# A minibinder against an RTX toxin-activating lysine-acyltransferase

The binder covers a target surface made of one helix and several nearby strands, where exposed backbone and nonpolar patches lie among many arginines and lysines. The target is the RTX toxin-activating lysine-acyltransferase of Methylobrevis albus, or possibly one domain of it. All structures and binding outcomes here are computed predictions, and none comes from an experiment.

Target sequence: MAKKSIEPEFPSKDAIHLYGALSFLYFRSPRHRDWPFHAIRRVIQPPIDLQQVKIFYQDGIPRGAVTWGLLGEDAERRVMANQMLEPAQWRSGKSFWLMDVLAPYEQGSAVQIIRWVKKNLPDSIDRFRFARIGADGAPKRIVESRRLRGASWGARVLSDLA

Starting binder, 81 residues: SIDDYSKQDKLGLLIDDYFEKYGDDADPEFIRNVGVFRFSDDDEALAAADDALADILREAIAASGASDEIKSLFASFLRSR

A model of the two together, with the target as the first chain:
């Protein structure tokens, strides 16, 4: 779902709302709650600017989110090495990655977010990847979900990073 | 062929079939174990989730009019464990 970038100096009301909604959710994420604000900016600003973000609401309140990137090989290597991306790297290739899945209230919500992703990916995208994050906040395994038959998807571990 | 898929791919396909059938009526315990299967880095937790998912899928397939293809996929998944 690659969209045109938002003009950084003229954000829409909706773009401003996304900063609030994402920050709200990141502050409640156990992995991210103690991050300095400049680190939070690095994971929210690029997907907002690129419109590569979805917020999930319950009773009008943000309760979950997913951000994604379209990564080239160098960007993939950085993610696998637990390095943050430069803003341009969030749209640097064709490899679809879920950068963060935020569901700080219930773990079952992350499963529903993945179901949404599977139903909303363009037909031209036939797989996506994400990192399983260990207790220390570092990626431990890279998982790939691939279309195997029509709307049905497989899953596999691509690599152990431990 | 179904037997050419990895165990994880077979389970992923079975999970998708379950959610296609049950949607919002999915067993909360199924959802919880899918979360462990997809997001946990703990091998003990992953093994427990694998067992729990197999049990829930067995009952769901037995209780529903699952296609012969899904029944075969489940049998193949069990053989891969």
């Amino acid at each position: 779902m690659a969209k045109k970038s938002i003009e950084p100096e003229f954000p829409s009301k909706d773009a401003i709302h996304l900063y609030g909604a994402l920050s709200f959710l990141y502050f409640r994420s156990p992995r991210h709650r103690d991050w300095p604000f400049h680190a939070i900016r690095r994971v929210i600003q690029p997907p907002i600017d690129l419109q590569q973000v979805k917020i999930f609401y319950q009773d009008g309140i943000p309760r979950g989110a997913v951000t994604w990137g379209l990564l080239g090989e160098d960007a993939e290597r950085r993610v696998m090495a637990n390095q943050m991306l430069e803003p341009a790297q969030w749209r640097s290739g064709k490899s679809f990655w879920l950068m963060d899945v935020l569901a700080p209230y219930e773990q079952g919500s992350a499963v529903q977010i993945i179901r949404w992703v599977k139903k909303n990916l363009p037909d031209s995208i036939d797989r996506f990847r994400f990192a399983r994050i260990g207790a220390d906040g570092a990626p431990k395994r890279i998982v790939e979900s691939r279309r195997l038959r029509g709307a049905s998807w497989g899953a596999r571990v691509l690599s152990d990073l431990a | 062929s179904i037997d050419d898929y990895s165990k994880q791919d077979k389970l992923g396909l079975l999970i998708d079939d379950y959610f296609e059938k049950y949607g919002d009526d999915a067993d909360p315990e199924f959802i919880r174990n899918v979360g462990v299967f997809r997001f946990s880095d703990d091998d003990e937790a992953l093994a427990a989730a694998d067992d729990a998912l197999a049990d829930i899928l067995r009952e769901a397939i037995a209780a529903s009019g699952a296609s012969d293809e899904i029944k075969s996929l489940f049998a193949s998944f069990l053989r891969s464990r």

Each candidate is compared with the parent sequence, the leading design at that point. Substitutions are always in the binder, and every residue numbered above 100 belongs to the target.

## The first helix and the target's exposed backbone

Asp9Ser is predicted to diminish binding sharply. In the parent sequence, Asp9 in the binder's first helix rests against Leu148 and Gly154 and hydrogen-bonds to the backbone of Ala155 through both its main chain and its side chain. The candidate cannot be placed reliably, but serine plausibly lacks the necessary reach and charge.

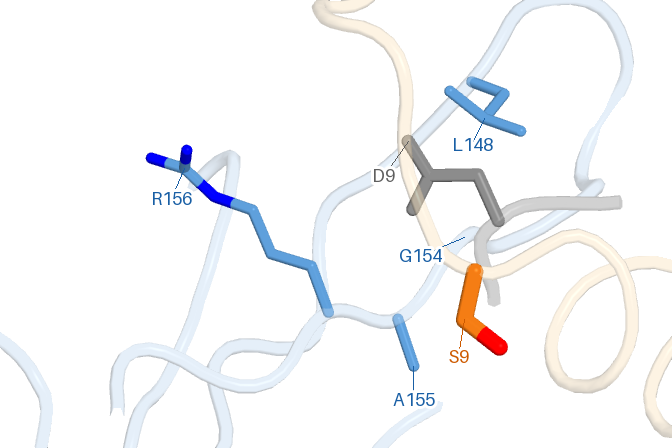
Asp9Ser beside Leu148, Gly154, Ala155 and Arg156, with the old side chain gray, the new one orange and target residues blue. The close-ups each come from a single predicted structure, whose polar contacts are dashed; the description keeps to bonds found in a majority of the models.

With Asp9Asn, predicted binding also falls steeply, and the binder's position is again uncertain. Asparagine is nearly the same shape as aspartate but neutral, which suggests that the carboxylate itself matters here.

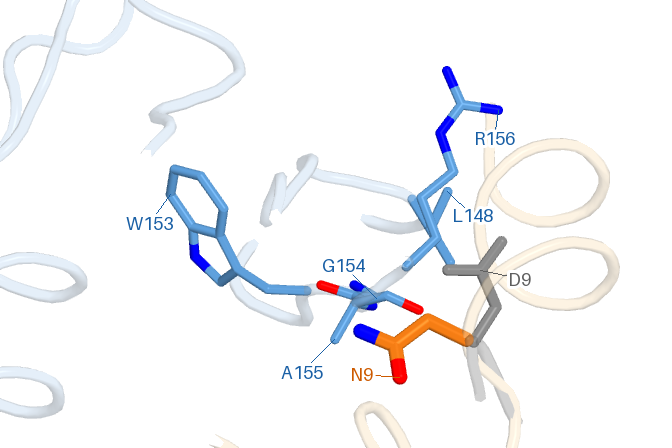
Asp9Asn laid onto the earlier design's pose, near Leu148 and Trp153 to Arg156.

Asp16Gly is predicted to diminish binding greatly. Further along the same helix, Asp16 forms a salt bridge with Lys118, touches Ser152 and hydrogen-bonds to the Trp153 backbone. No dependable complex emerges with glycine, which has no side chain to make these bonds and may also loosen the helix.

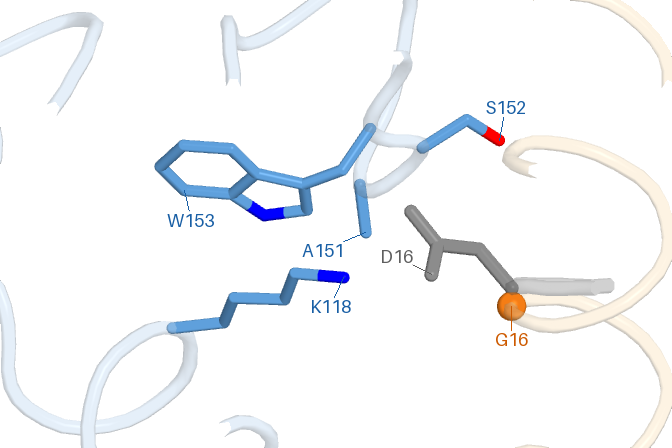
Asp16Gly with Lys118, Ala151, Ser152 and Trp153.

## The rim of the interface

Ile31Val leaves predicted binding essentially unchanged and is not kept. Both side chains lie against Gly108 and Val111 from the binder's second helix, so isoleucine's extra carbon appears dispensable.

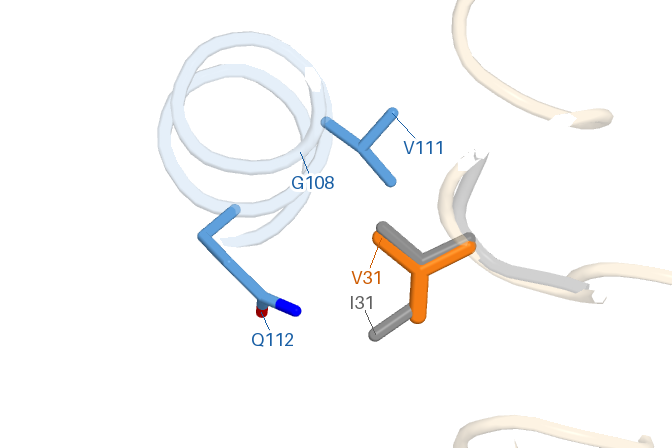
Ile31Val facing Gly108, Val111 and Gln112.

A large drop in predicted binding follows Gln8Arg. Gln8, in the first helix, leans on Arg156 and hydrogen-bonds to the Val157 backbone. The arginine candidate finds no convincing placement, perhaps because it brings positive charge up to Arg156.

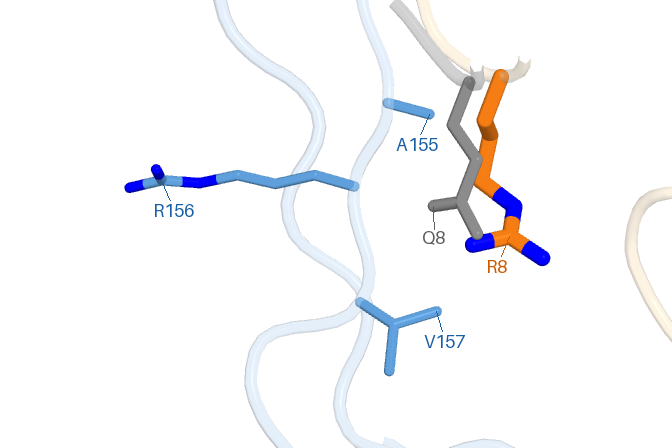
Gln8Arg next to Ala155, Arg156 and Val157.

Gln8Glu is predicted to boost binding, and this candidate becomes the parent sequence. Glu8 gives up the glutamine's contacts and only grazes Ala155, so direct contacts do not explain the gain. A general attraction to the positively charged surface would fit both this result and the one for arginine.

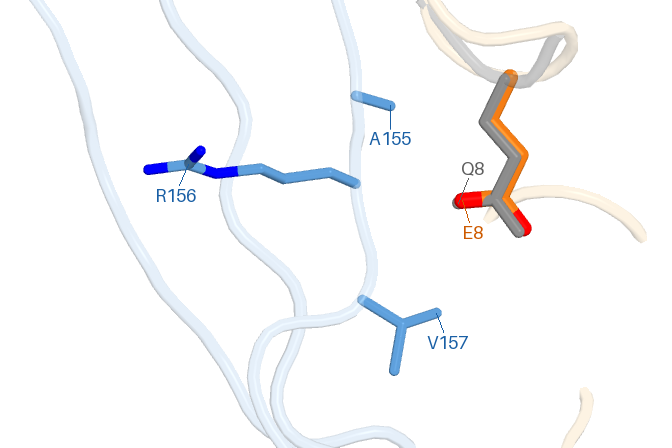
Gln8Glu next to Ala155, Arg156 and Val157.

## Contacts along the strands and the target helix

Together, Ile2Trp+Asp9Phe+Arg32Leu are predicted to diminish binding severely. In the parent sequence, Ile2 in the opening loop touches Arg149, Arg32 in the second helix touches Gln107, and Asp9 now also forms a salt bridge with Arg146. The candidate's placement is unreliable. Losing Asp9 could be enough, given the earlier results, but the effects cannot be separated.

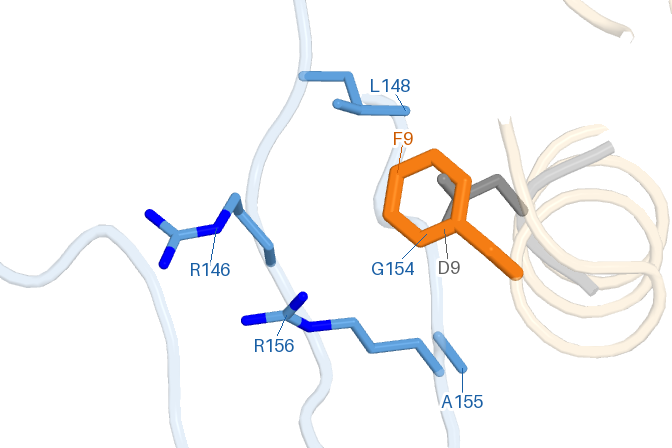
Asp9Phe among Arg146, Leu148, Gly154, Ala155 and Arg156.

Phe39Met, too, is predicted to diminish binding heavily. From the second helix, Phe39 nestles against a nonpolar patch formed by Ala110, Ile114 and Phe130. Methionine yields no trustworthy complex. Although hydrophobic, its flexible chain probably cannot fill this space as a flat, rigid ring does.

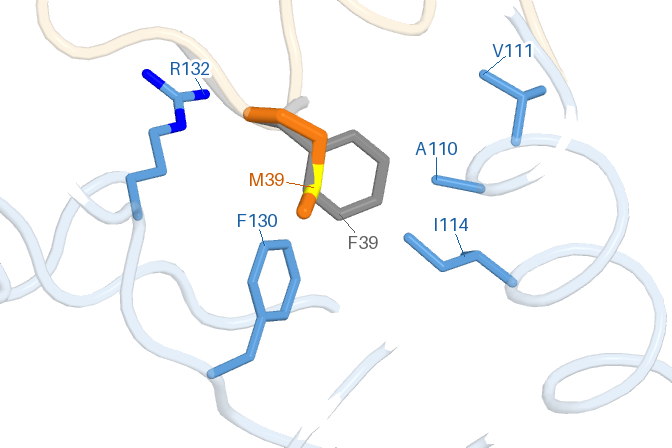
Phe39Met with Ala110, Val111, Ile114, Phe130 and Arg132.

For Phe37Asp, the prediction is much weaker binding. The only steady contact of Phe37 in the parent sequence is a backbone hydrogen bond with Arg132, which aspartate could in principle keep, yet the candidate has no well-defined placement. The contacts leave this unexplained, though the ring may support the binder's local shape.

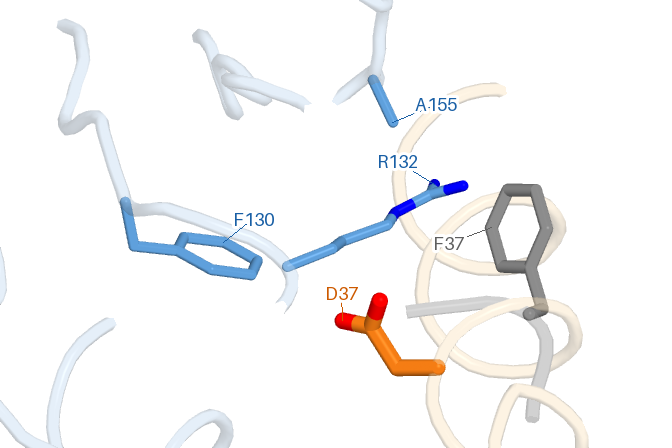
Phe37Asp laid onto the earlier design's pose, near Phe130, Arg132 and Ala155.

Asp9Glu is predicted to diminish binding markedly. Glu9 keeps the Leu148 contact and the main-chain bond with Ala155, but its salt bridge goes to Arg156 instead of Arg146, and its side chain no longer bonds to the Ala155 backbone. Elsewhere, the binder's Arg38 loses contact with Ile114. Position 9 seems to need aspartate's length as well as its charge.

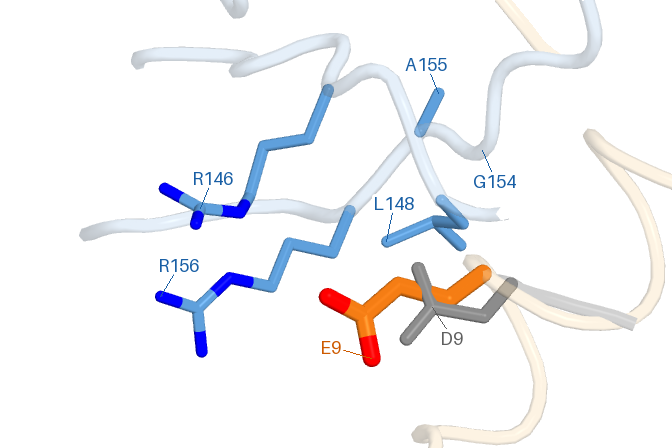
Asp9Glu among Arg146, Leu148, Gly154, Ala155 and Arg156.

Gly12Ser is predicted to boost binding greatly and is carried forward. Gly12, in the first helix, only brushes Trp153, whereas serine hydrogen-bonds to that residue's backbone and sits against Gly154. The binder's Tyr5 also gains contact with Arg149, although main-chain bonds from Asp9 to Ala155 and from Leu13 to Trp153 are lost. A small hydroxyl side chain likely suits this close approach to exposed backbone.

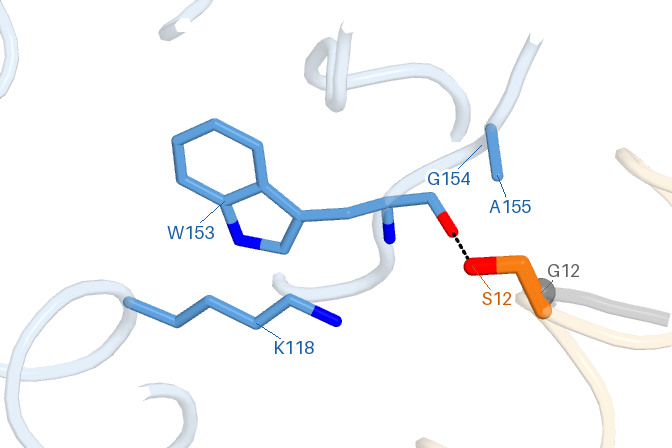
Gly12Ser with Lys118, Trp153, Gly154 and Ala155.

## The region around Ile114 and Lys118

The combination Ile31Val+Arg38Tyr+Asp50Glu is predicted to boost binding and becomes the parent sequence. Arg38, in the second helix, holds a positive charge close to Lys118. Tyrosine instead hydrogen-bonds to that lysine and lays its ring against Val111, Ile114 and Phe130, keeping the backbone bond with Arg132. Val31 retains the isoleucine's contacts, and position 50 in the third helix has no lasting target contact in either form.

Along the first helix, Glu8 settles against Ala155, Asp9 recovers its main-chain bond, and Ser12 bonds to the Gly154 backbone, while Leu13 leaves Trp153. Tyr38 is the likeliest source of the gain, but it is not tested alone.

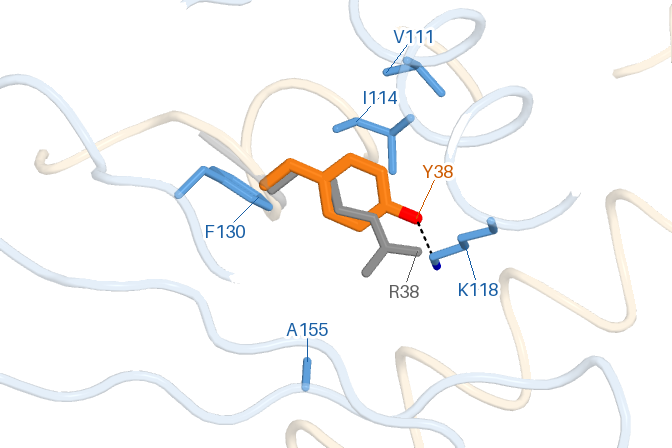
Arg38Tyr with Val111, Ile114, Lys118, Phe130 and Ala155.

Asp16Glu+Tyr38Gln+Asp43Gln is predicted to diminish binding. Glu16 keeps the Lys118 salt bridge and touches Trp153, but loses the bond to its backbone and the Ser152 contact. Gln38 retains Ile114 and the Arg132 backbone bond while letting go of Val111, Phe130 and Lys118. In the third helix, Gln43 only skims Arg141, with which aspartate forms a salt bridge. Contacts from Glu8 to Ala155, Ser12 to the Gly154 backbone and Glu69 to Arg149 also weaken or vanish. Any of the substitutions could contribute.

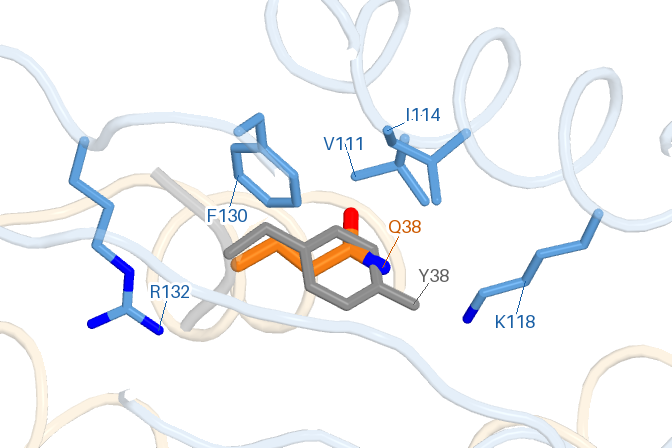
Tyr38Gln with Val111, Ile114, Lys118, Phe130 and Arg132.

## Aliphatic side chains at the periphery

Restoring isoleucine with Val31Ile makes no appreciable difference to predicted binding, so valine stays. Either residue meets Gly108 and Val111, which suggests that position 31 adds little to the gain from Ile31Val+Arg38Tyr+Asp50Glu.

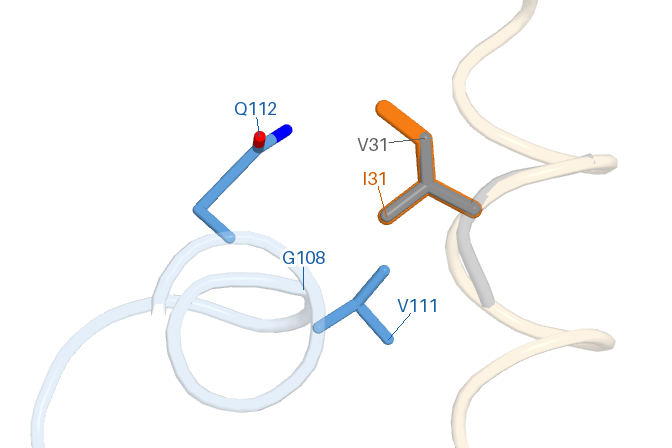
Val31Ile facing Gly108, Val111 and Gln112.

Predicted binding holds roughly level with Leu46Ile, which is not adopted. Leu46 in the third helix rests on Arg132, while isoleucine makes only glancing contact with Arg132 and Arg141. The binder's Asp41 gains contact with Gly134 and loses its salt bridge to Arg141. This edge appears to tolerate some rearrangement.

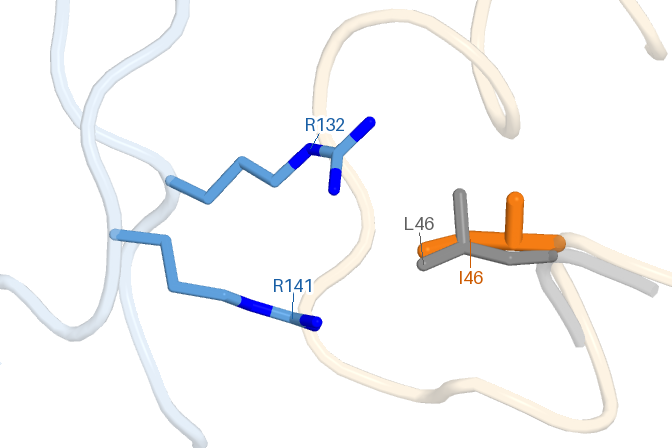
Leu46Ile near Arg132 and Arg141.

## The whole interface

The best design overall carries Gln8Glu+Gly12Ser+Ile31Val+Arg38Tyr+Asp50Glu. It is predicted to bind much more strongly than the starting binder, and its interface is modelled with confidence.

Final sequence: SIDDYSKEDKLSLLIDDYFEKYGDDADPEFVRNVGVFYFSDDDEALAAAEDALADILREAIAASGASDEIKSLFASFLRSR

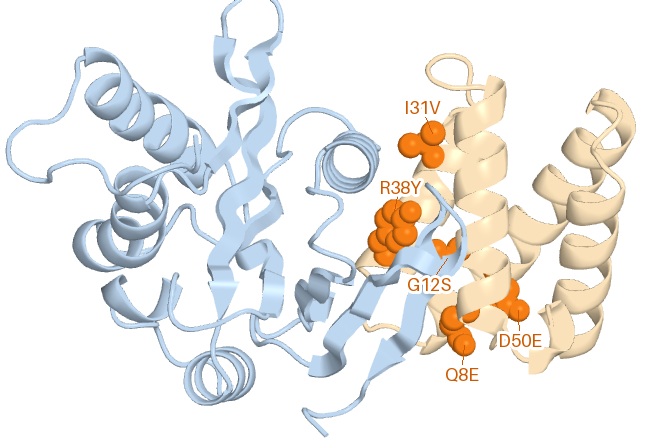
The final complex, with the target pale blue, the binder pale orange and side chains that differ from the start as orange spheres.

Along the target's Trp153 to Ala155 backbone, the predictions favor short polar side chains from the binder's first helix: Asp9, Ser12 and Asp16. The aspartates also pair with Arg146 and Lys118, respectively. At position 9, even asparagine and glutamate are strongly disfavored.

Against the nonpolar patch around Ile114 and Phe130, they favor aromatic rings: phenylalanine at 39 and probably tyrosine at 38, whose hydroxyl reaches Lys118. Phe37 is also worth keeping, though its role is less clear.

Around the rim, acidic residues appear to suit the basic surface. Glutamate is preferred at position 8, and Asp24, Asp41, Asp43 and Glu69 form modelled salt bridges with Arg115, Arg141 or Arg149. Positions 31 and 46 accept the conservative aliphatic swaps tried.

The predictions argue against positive charge near Arg156 and probably Lys118, against altering Asp9 or removing the Asp16 side chain, and against giving up the rings at positions 37 and 39.